Engineer: This site on a galectin from Sauria is largely strands bearing aromatic and aliphatic side chains, with polar groups between them. How does an antibody Fv cover the greasy parts while accommodating the polar ones?

The target sequence is: LSIFLSFFPYPILSCPIHLSYPIYCIIYLIIYQVTPFFQKFHINLKAGNNTAFHLNPRFDENTIVRNSNLNMRWGSEERHLPCGMPLLRGQPFTIWIQCEAHCFKVAVNGLHQFEYNHRIHNLLQINLLEVDGDITLANIQA

The starting Fv is: VH: QVQLQQSGADLVRPGASVKLSCTASGFTFSFSFYHWVKQRPEQGLEWIGRIIPIRGTTKYAPKFQDKATLTADTSSNTAYLQLSSLTSEDTAVYYCGRGFFLESWGQGTTLTVSS VL: DIVMTQSQKLMSTSVGDRVSITCKASQIINKELAWYQQKPGQSPKPLIYLASFRHTGVPDRFTGSGSGTDFTLTINNVQSDDLADYFCLQNKNTPYTFGAGTKLELK

The predicted pose of the binder on its target:
């Protein structure tokens, strides 16, 4: 099932997703930043009230924070950027999130950036994509 | 920087099939869309379809659904366009393109179908 | 299928002029429109994506504008090197579709 979304300059976007069996999910996001007061945005992959994967670019900190919120508690942040900060203010970009058995792989603008090991085990519970922050979303493909 | 290298010009007879190739370098092959576009002088540019190599999933323009088959080989970083049951209407330049916005294009492959 | 109409088939201009090339979509495509330049014997060269963003290496005299159904490529301070065909493309819905092109020539 592929979901196409138009530009959404203001609201939080929530859309259902289905991880395929075997577990490979491609989330291709085309995001560009409108010149706003906000300094960050996030992409959440959710399983009920749990955030299995919180992907949080922070332009004001020049980093991308990755974490999970499980049972209403945030875990340890992952901030290492082996390839440096791939996102520039005012430039459109693409983000790929690929779900594999052991991790999520993240690519920006066609280049692999990092992995994030799964912190939940039942990946089929991951059924919701959220995008929030002061960004404009041109397309999502899952 | 992405480079797309297409296979060379081809001359084929009507009724045959041909397989055109497009090899990518400079980016991870699996993290993109690969498109094929047909160009004829009087018909302009026509989008044939696209493939997502990691999943092998395709979409085709309806006009090409029974003419074209798109495949990809991630081990060789190559996308393929197969055209079947060739006619003179298939004489054209064929381009491969990369990315959602077709932001990278190959040099084109000239196909001539002649009896 | 979404039909992309470039009503100007041929435009004549002079070096230094400002030229506007139009493209109209048969359905709302928001900003999912790109512009390409093509010279004889060459593959299309990307100019503009998302209606208004220049690709890397494209001179700032090329600007894109519009949203919804009506789009414009503007070339300021036209140079002789700008002699080419110009095509729009919508990528909102498959099949992706191109305009028929506008040929720009110098007087």
């Amino acid at each position: 099932l592929s979901i196409f979304l138009s530009f959404f300059p203001y609201p939080i976007l929530s859309c259902p997703i289905h991880l395929s069996y075997p577990i490979y999910c491609i989330i291709y996001l085309i995001i560009y930043q409108v010149t706003p007061f906000f300094q960050k945005f996030h992409i959440n992959l959710k399983a009920g009230n749990n955030t299995a994967f919180h992907l949080n670019p922070r332009f004001d900190e020049n980093t991308i924070v990755r974490n999970s919120n499980l049972n209403m508690r945030w875990g340890s942040e992952e901030r290492h950027l082996p390839c440096g900060m791939p996102l520039l203010r005012g430039q459109p970009f693409t983000i790929w999130i690929q779900c594999e058995a052991h991790c999520f792989k993240v690519a920006v603008n066609g280049l692999h950036q990092f992995e994030y090991n799964h912190r939940i085990h039942n990946l089929l519970q991951i059924n919701l994509l959220e995008v929030d922050g002061d960004i404009t979303l041109a397309n999502i493909q899952a | 920087q992405v480079q797309l290298q297409q296979s060379g010009a081809d001359l084929v007879r009507p009724g045959a099939s041909v397989k055109l190739s497009c090899t990518a370098s400079g980016f991870t092959f699996s993290f993109s869309f690969y498109h094929w576009v047909k160009q004829r002088p009087e018909q302009g540019l026509e989008w044939i379809g696209r493939i997502i190599p990691i999943r092998g999933t395709t979409k085709y323009a309806p006009k090409f659904q029974d003419k074209a088959t798109l495949t990809a080989d991630t081990s060789s970083n190559t996308a393929y366009l197969q055209l079947s049951s060739l006619t003179s209407e298939d004489t054209a330049v064929y381009y491969c393109g990369r990315g959602f916005f077709l932001e990278s294009w190959g040099q084109g492959t000239t196909l001539t179908v002649s009896s | 299928d979404i039909v992309m109409t470039q009503s100007q088939k041929l435009m004549s201009t002079s070096v230094g002029d400002r030229v506007s090339i139009t493209c109209k979509a048969s359905q709302i495509i928001n900003k999912e429109l790109a512009w390409y330049q093509q010279k004889p014997g060459q593959s299309p060269k990307p100019l503009i994506y998302l209606a208004s963003f220049r690709h890397t290496g494209v001179p700032d005299r090329f600007t894109g504008s519009g949203s919804g159904t009506d789009f414009t490529l503007t070339i300021n301070n036209v140079q002789s090197d700008d002699l080419a065909d110009y095509f729009c493309l919508q990528n909102k819905n498959t099949p992706y579709t191109f305009g028929a092109g506008t040929k720009l020539e110098l007087k």

Analyst: All structures and binding effects here are computed, not measured. Numbering is sequential along each chain. H: and L: mark the binder's heavy and light chains, and target residues have no prefix. Each trial is compared with the reference, the best design so far.

Engineer: What happens with S to T at position H:30, R to Y at H:55 and E to F at L:32?

Analyst: Predicted binding weakens. Originally H:R55 rests against I26, while H:S30 grazes W96 and L:E32 grazes A138 and N139. The variant has no reliable placement, so the cause is unclear.

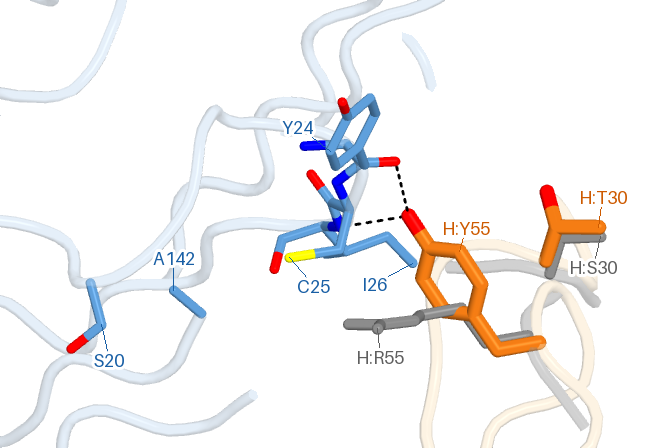
R to Y at H:55 and S to T at H:30 are shown with Y24 and I26, with old side chains gray, new ones orange and target residues blue. Only one of the repeated predictions is pictured each time, with dashes for its possible hydrogen bonds; some don't hold up in repeat predictions, and the text doesn't count them.

Engineer: Would T to S at H:28 with R to W at H:55 strengthen the grip?

Analyst: No, the predicted grip is far weaker. H:T28 only brushes G110, and the variant cannot be positioned confidently. Both trials put a ring at H:55, which may fit poorly beside I26, but neither isolates it.

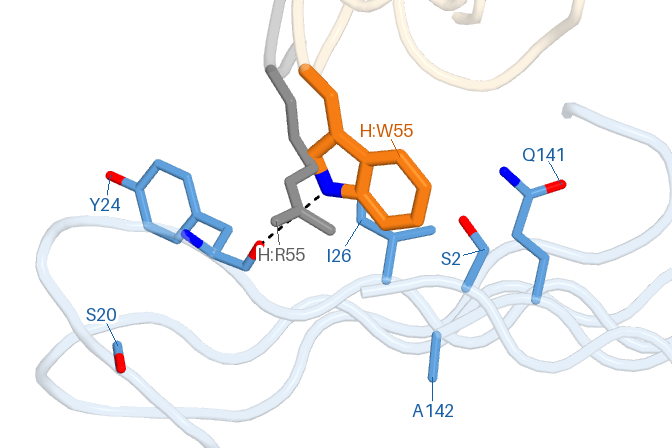
R to W at H:55 is shown with Y24 and I26.

Engineer: Do T to D at H:28 and E to L at L:32 push affinity up or down?

Analyst: Up, by prediction, making this the reference. H:D28 hydrogen-bonds to the H112 backbone, as a carboxylate readily can. L:L32 still only grazes A138 and N139, but may be easier to shield from water than glutamate. Either could outweigh the packing lost elsewhere on Q141, F7 and Y32.

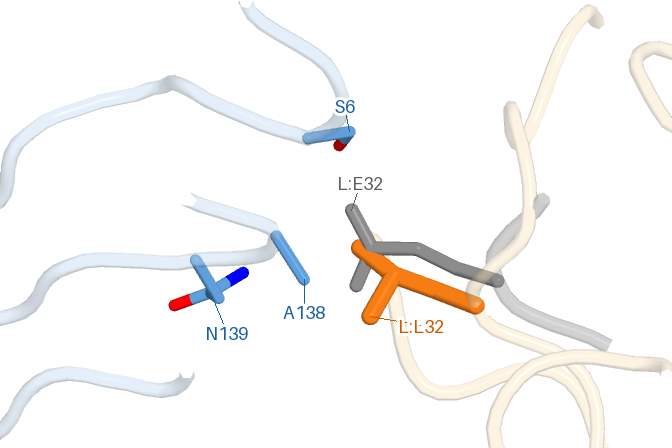
E to L at L:32 is shown with A138 and N139.

Engineer: Do I to V at L:29 and K to H at L:31 hold the target more firmly?

Analyst: No, about as firmly in the model, so the reference stays. Neither residue at L:29 makes lasting target contact. L:H31 lies against F7 where lysine brushed Y32, but H:F100 loses N139, perhaps an even trade.

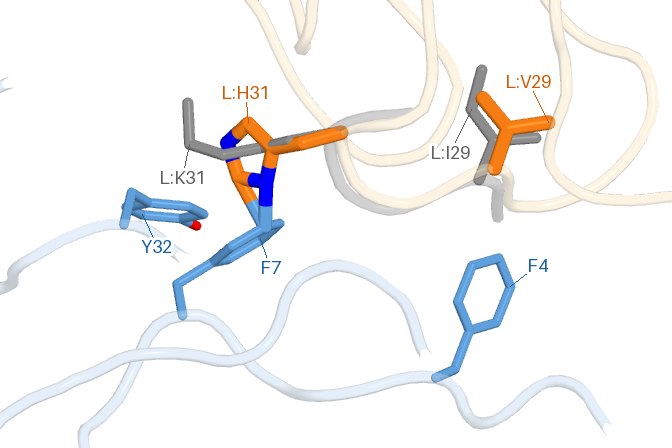
K to H at L:31 and I to V at L:29 are shown with F7 and Y32.

Engineer: Is F to L at H:31, with L to G at L:32 and F to Q at L:53, a downgrade?

Analyst: Yes, a large predicted downgrade, with no dependable pose. In the reference, H:F31 nestles among W96, K105, A107 and H112, L:F53 covers P92, and L:L32 skims A138 and N139. All three mutations remove nonpolar surface, a plausible shared cause.

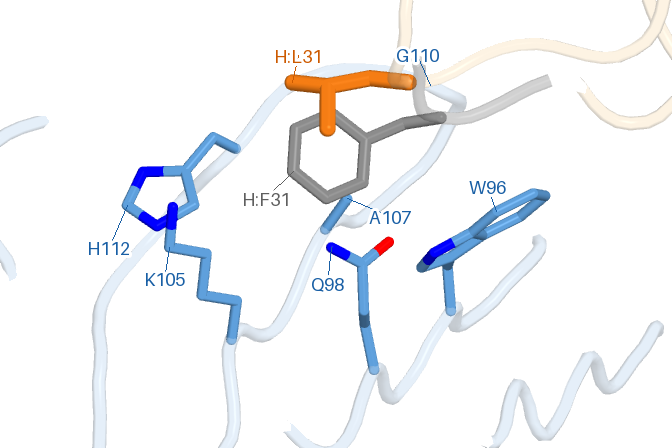
F to L at H:31, laid onto the earlier design's pose, is shown with W96, K105, A107 and H112.

Engineer: Is the target bound less tightly after D to S at H:28 and R to K at H:55?

Analyst: Yes, less tightly, as modelled. Serine gives up the H112 hydrogen bond and just brushes G110 and L111. Lysine keeps arginine's I26 contact and bond to the Y24 backbone, but stops packing against Y24. H:F31 also slips from K105 and H112 toward G110, so either mutation could matter.

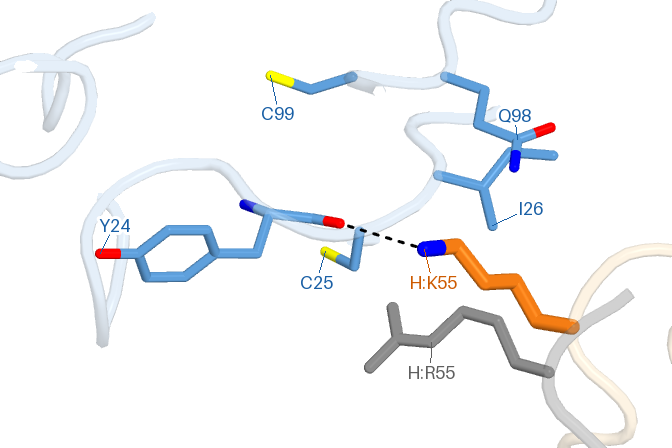
R to K at H:55 is shown with Y24 and I26.

Engineer: What happens with I to V at H:54?

Analyst: Predicted binding improves, and we carry valine forward. It keeps Q98 but leaves I26, while L:F53 gains Y32 and H:F100 loses N139. The smaller side chain may let the loop settle better, though the contacts offer no clear explanation.

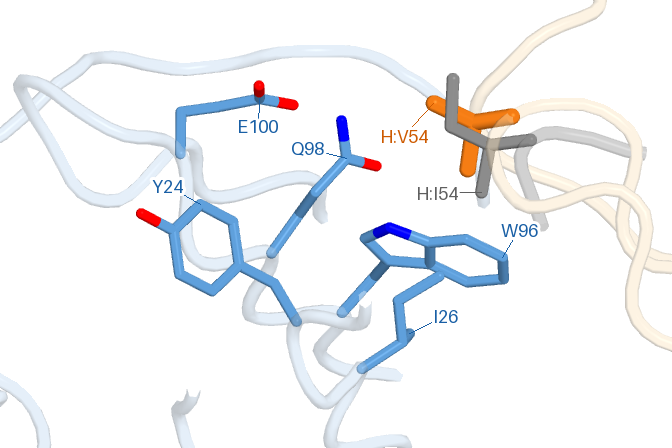
I to V at H:54 is shown with I26 and Q98.

Engineer: Would Y to V at L:49 strengthen the grip?

Analyst: No, it greatly weakens the predicted grip. This framework tyrosine lies against P92, and valine apparently cannot reach; aromatic rings pack well on proline. Heavy-chain contacts also shift, with H:F31 losing K105 and H112, and gains elsewhere do not compensate.

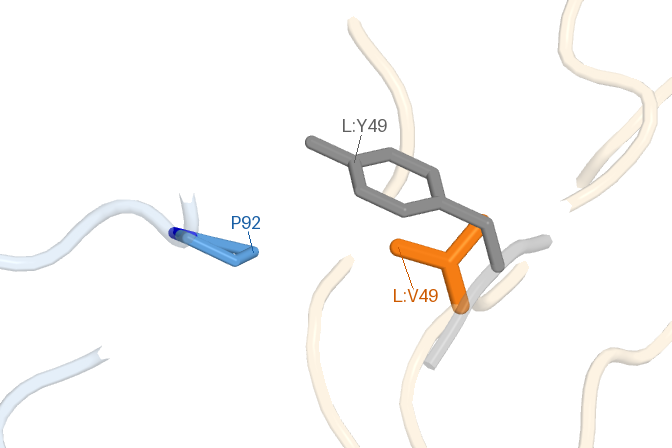
Y to V at L:49 is shown with P92.

Engineer: Does F to L at L:53 move affinity up or down?

Analyst: Down, in the prediction. Leucine keeps P92 but loses Y32, and neighbouring L:L50 comes off I30 and P92. A flat ring may support this patch better than a branched chain.

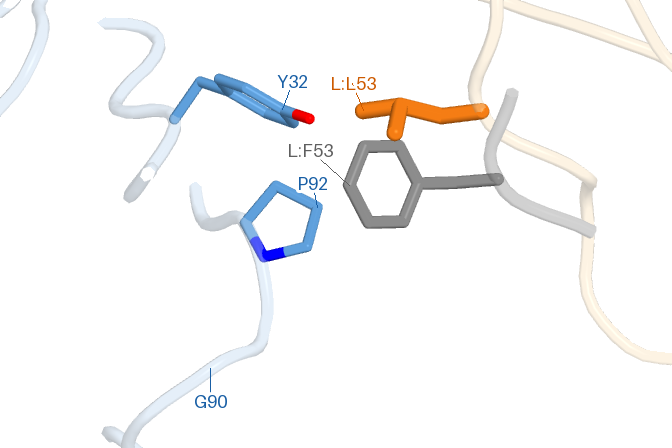
F to L at L:53 is shown with Y32 and P92.

Engineer: Does N to D at L:30 give a firmer hold?

Analyst: No, the computed hold is similar, and asparagine stays. It only grazes F7, and aspartate has no persistent contact, so little seems at stake here.

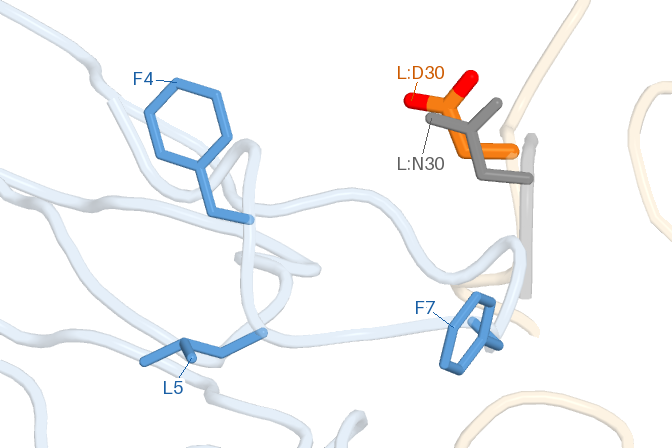
N to D at L:30 is shown with F7.

Engineer: Should R to L at H:55 count as a downgrade?

Analyst: No, it is a predicted lateral move, and arginine stays. Leucine gives up Y24 packing, backbone hydrogen bonds to Y24 and C99, and a salt bridge with E100, and instead packs against I23 and I26. Nonpolar contact may offset polar bonds, which carry a cost in displaced water.

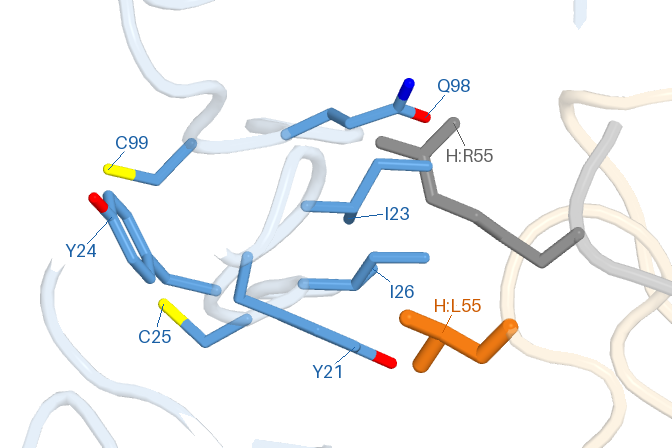
R to L at H:55 is shown with I23, Y24, I26 and C99.

Engineer: Does binding loosen after F to Y at H:33, F to R at H:100 and F to W at L:53?

Analyst: Yes, sharply by prediction, and no trustworthy pose emerges. In the reference, H:F33 meets Y28 and W96, H:F100 meets Y28 and I30, and L:F53 meets Y32 and P92. Added charge or bulk could disrupt these nonpolar patches, but no single mutation can be blamed.

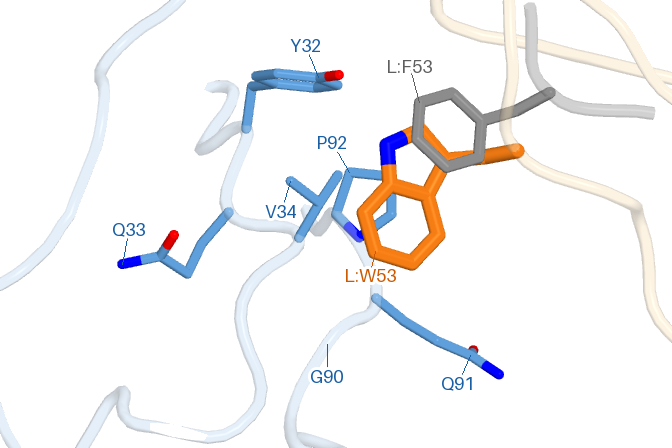
F to W at L:53 is shown with Y32 and P92.

Engineer: What about F to I at H:33, F to Y at H:101 and Y to D at L:96?

Analyst: Modelled binding gets weaker. H:I33 keeps Y28 but loses W96, H:Y101 retains I30, and L:D96 drops tyrosine's faint touch on Q141. Packing on L111 also disappears. Losing the ring against W96 is one plausible contributor.

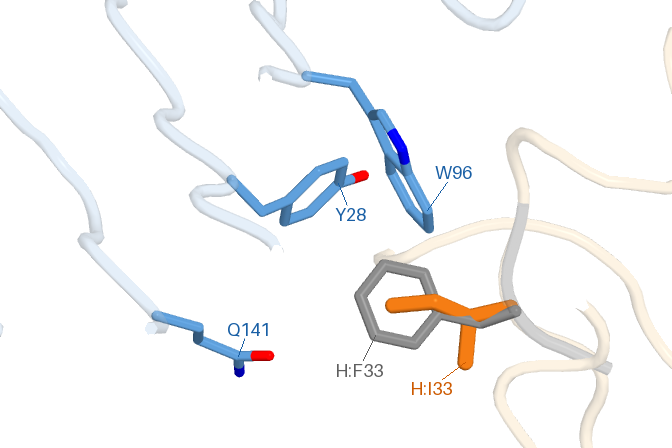
F to I at H:33 is shown with Y28 and W96.

Engineer: Would S to F at H:32, F to H at H:100 and L to V at L:32 strengthen the grip?

Analyst: No, predicted binding stays roughly level, so the reference stands. H:F32 reaches G110 where serine skimmed W96. Histidine preserves packing on Y28 and I30 and hydrogen-bonds to Q141, while L:V32 swaps N139 for A138. Lost contacts with L111, K105 and Y32 may cancel the gains.

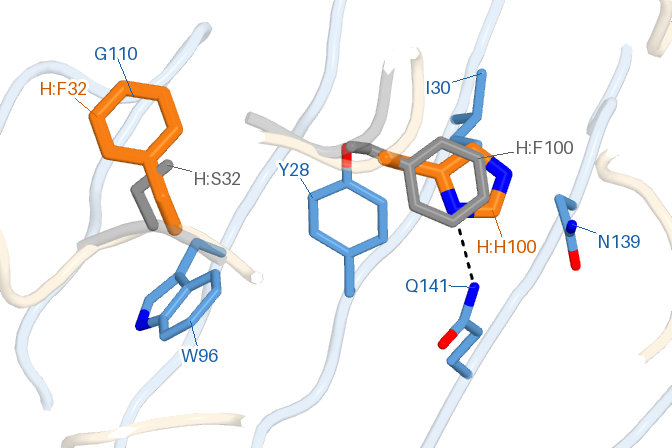
F to H at H:100 and S to F at H:32 are shown with Y28, I30, G110 and Q141.

Engineer: Do S to D at H:30, K to I at L:31 and F to Y at L:53 raise or lower affinity?

Analyst: They raise predicted affinity, and all three are kept. H:D30, like serine, only brushes W96 and Q98. L:I31 keeps Y32 and adds A138, both suitable partners for a nonpolar side chain. L:Y53 retains P92 but loses Y32, so that contact seems dispensable. The credit cannot be divided.

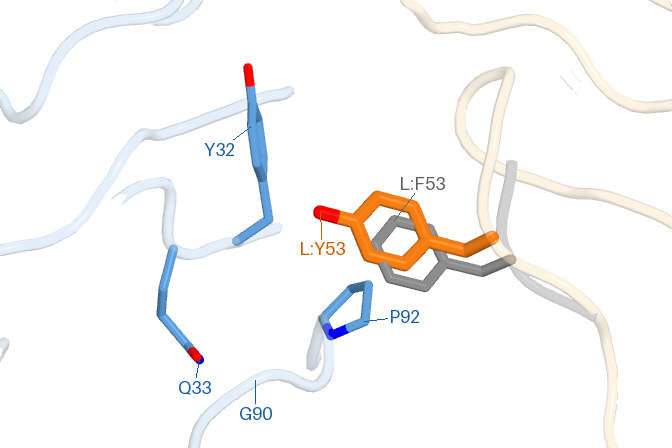
F to Y at L:53 is shown with Y32 and P92.

Engineer: Which design is best overall?

Analyst: This last one, with a confidently modelled interface and far better predicted binding than the start. It carries H:D28, H:D30, H:V54, L:I31, L:L32 and L:Y53.

Its sequence is: VH: QVQLQQSGADLVRPGASVKLSCTASGFDFDFSFYHWVKQRPEQGLEWIGRIIPVRGTTKYAPKFQDKATLTADTSSNTAYLQLSSLTSEDTAVYYCGRGFFLESWGQGTTLTVSS VL: DIVMTQSQKLMSTSVGDRVSITCKASQIINILLAWYQQKPGQSPKPLIYLASYRHTGVPDRFTGSGSGTDFTLTINNVQSDDLADYFCLQNKNTPYTFGAGTKLELK

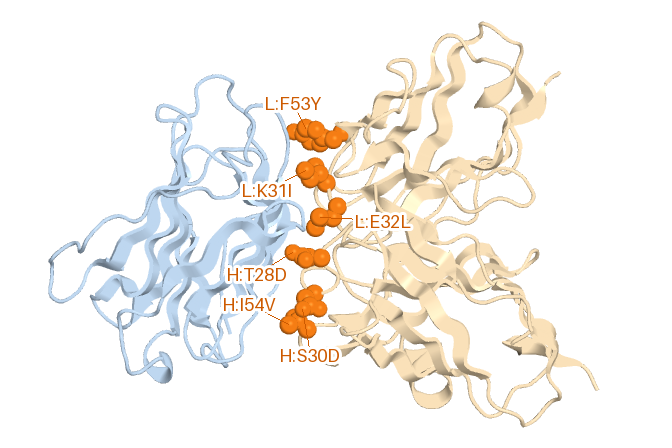
The whole final complex shows the target in pale blue, the binder in pale orange and side chains differing from the start as orange spheres.

Engineer: What does this target want from a binder?

Analyst: The predictions favor an aromatic core: H:F31 and H:F33 around W96, H:F100 and H:F101 over I30, and L:Y49 with phenylalanine or tyrosine at L:53 against P92. Histidine at H:100 is tolerated in combination.

Around that core, they favor valine over isoleucine at H:54 and accept arginine or leucine at H:55. Nonpolar residues at L:31 and L:32 and aspartates at H:28 and H:30 accompany gains, though none is isolated and the H:D28 hydrogen bond does not persist in the final model.

The clearest thing to avoid is replacing the rings at L:49 or L:53 with aliphatic side chains. On weaker evidence from combined mutations, the predictions also disfavor rings at H:55, arginine at H:100 and losing the rings at H:31 or H:33.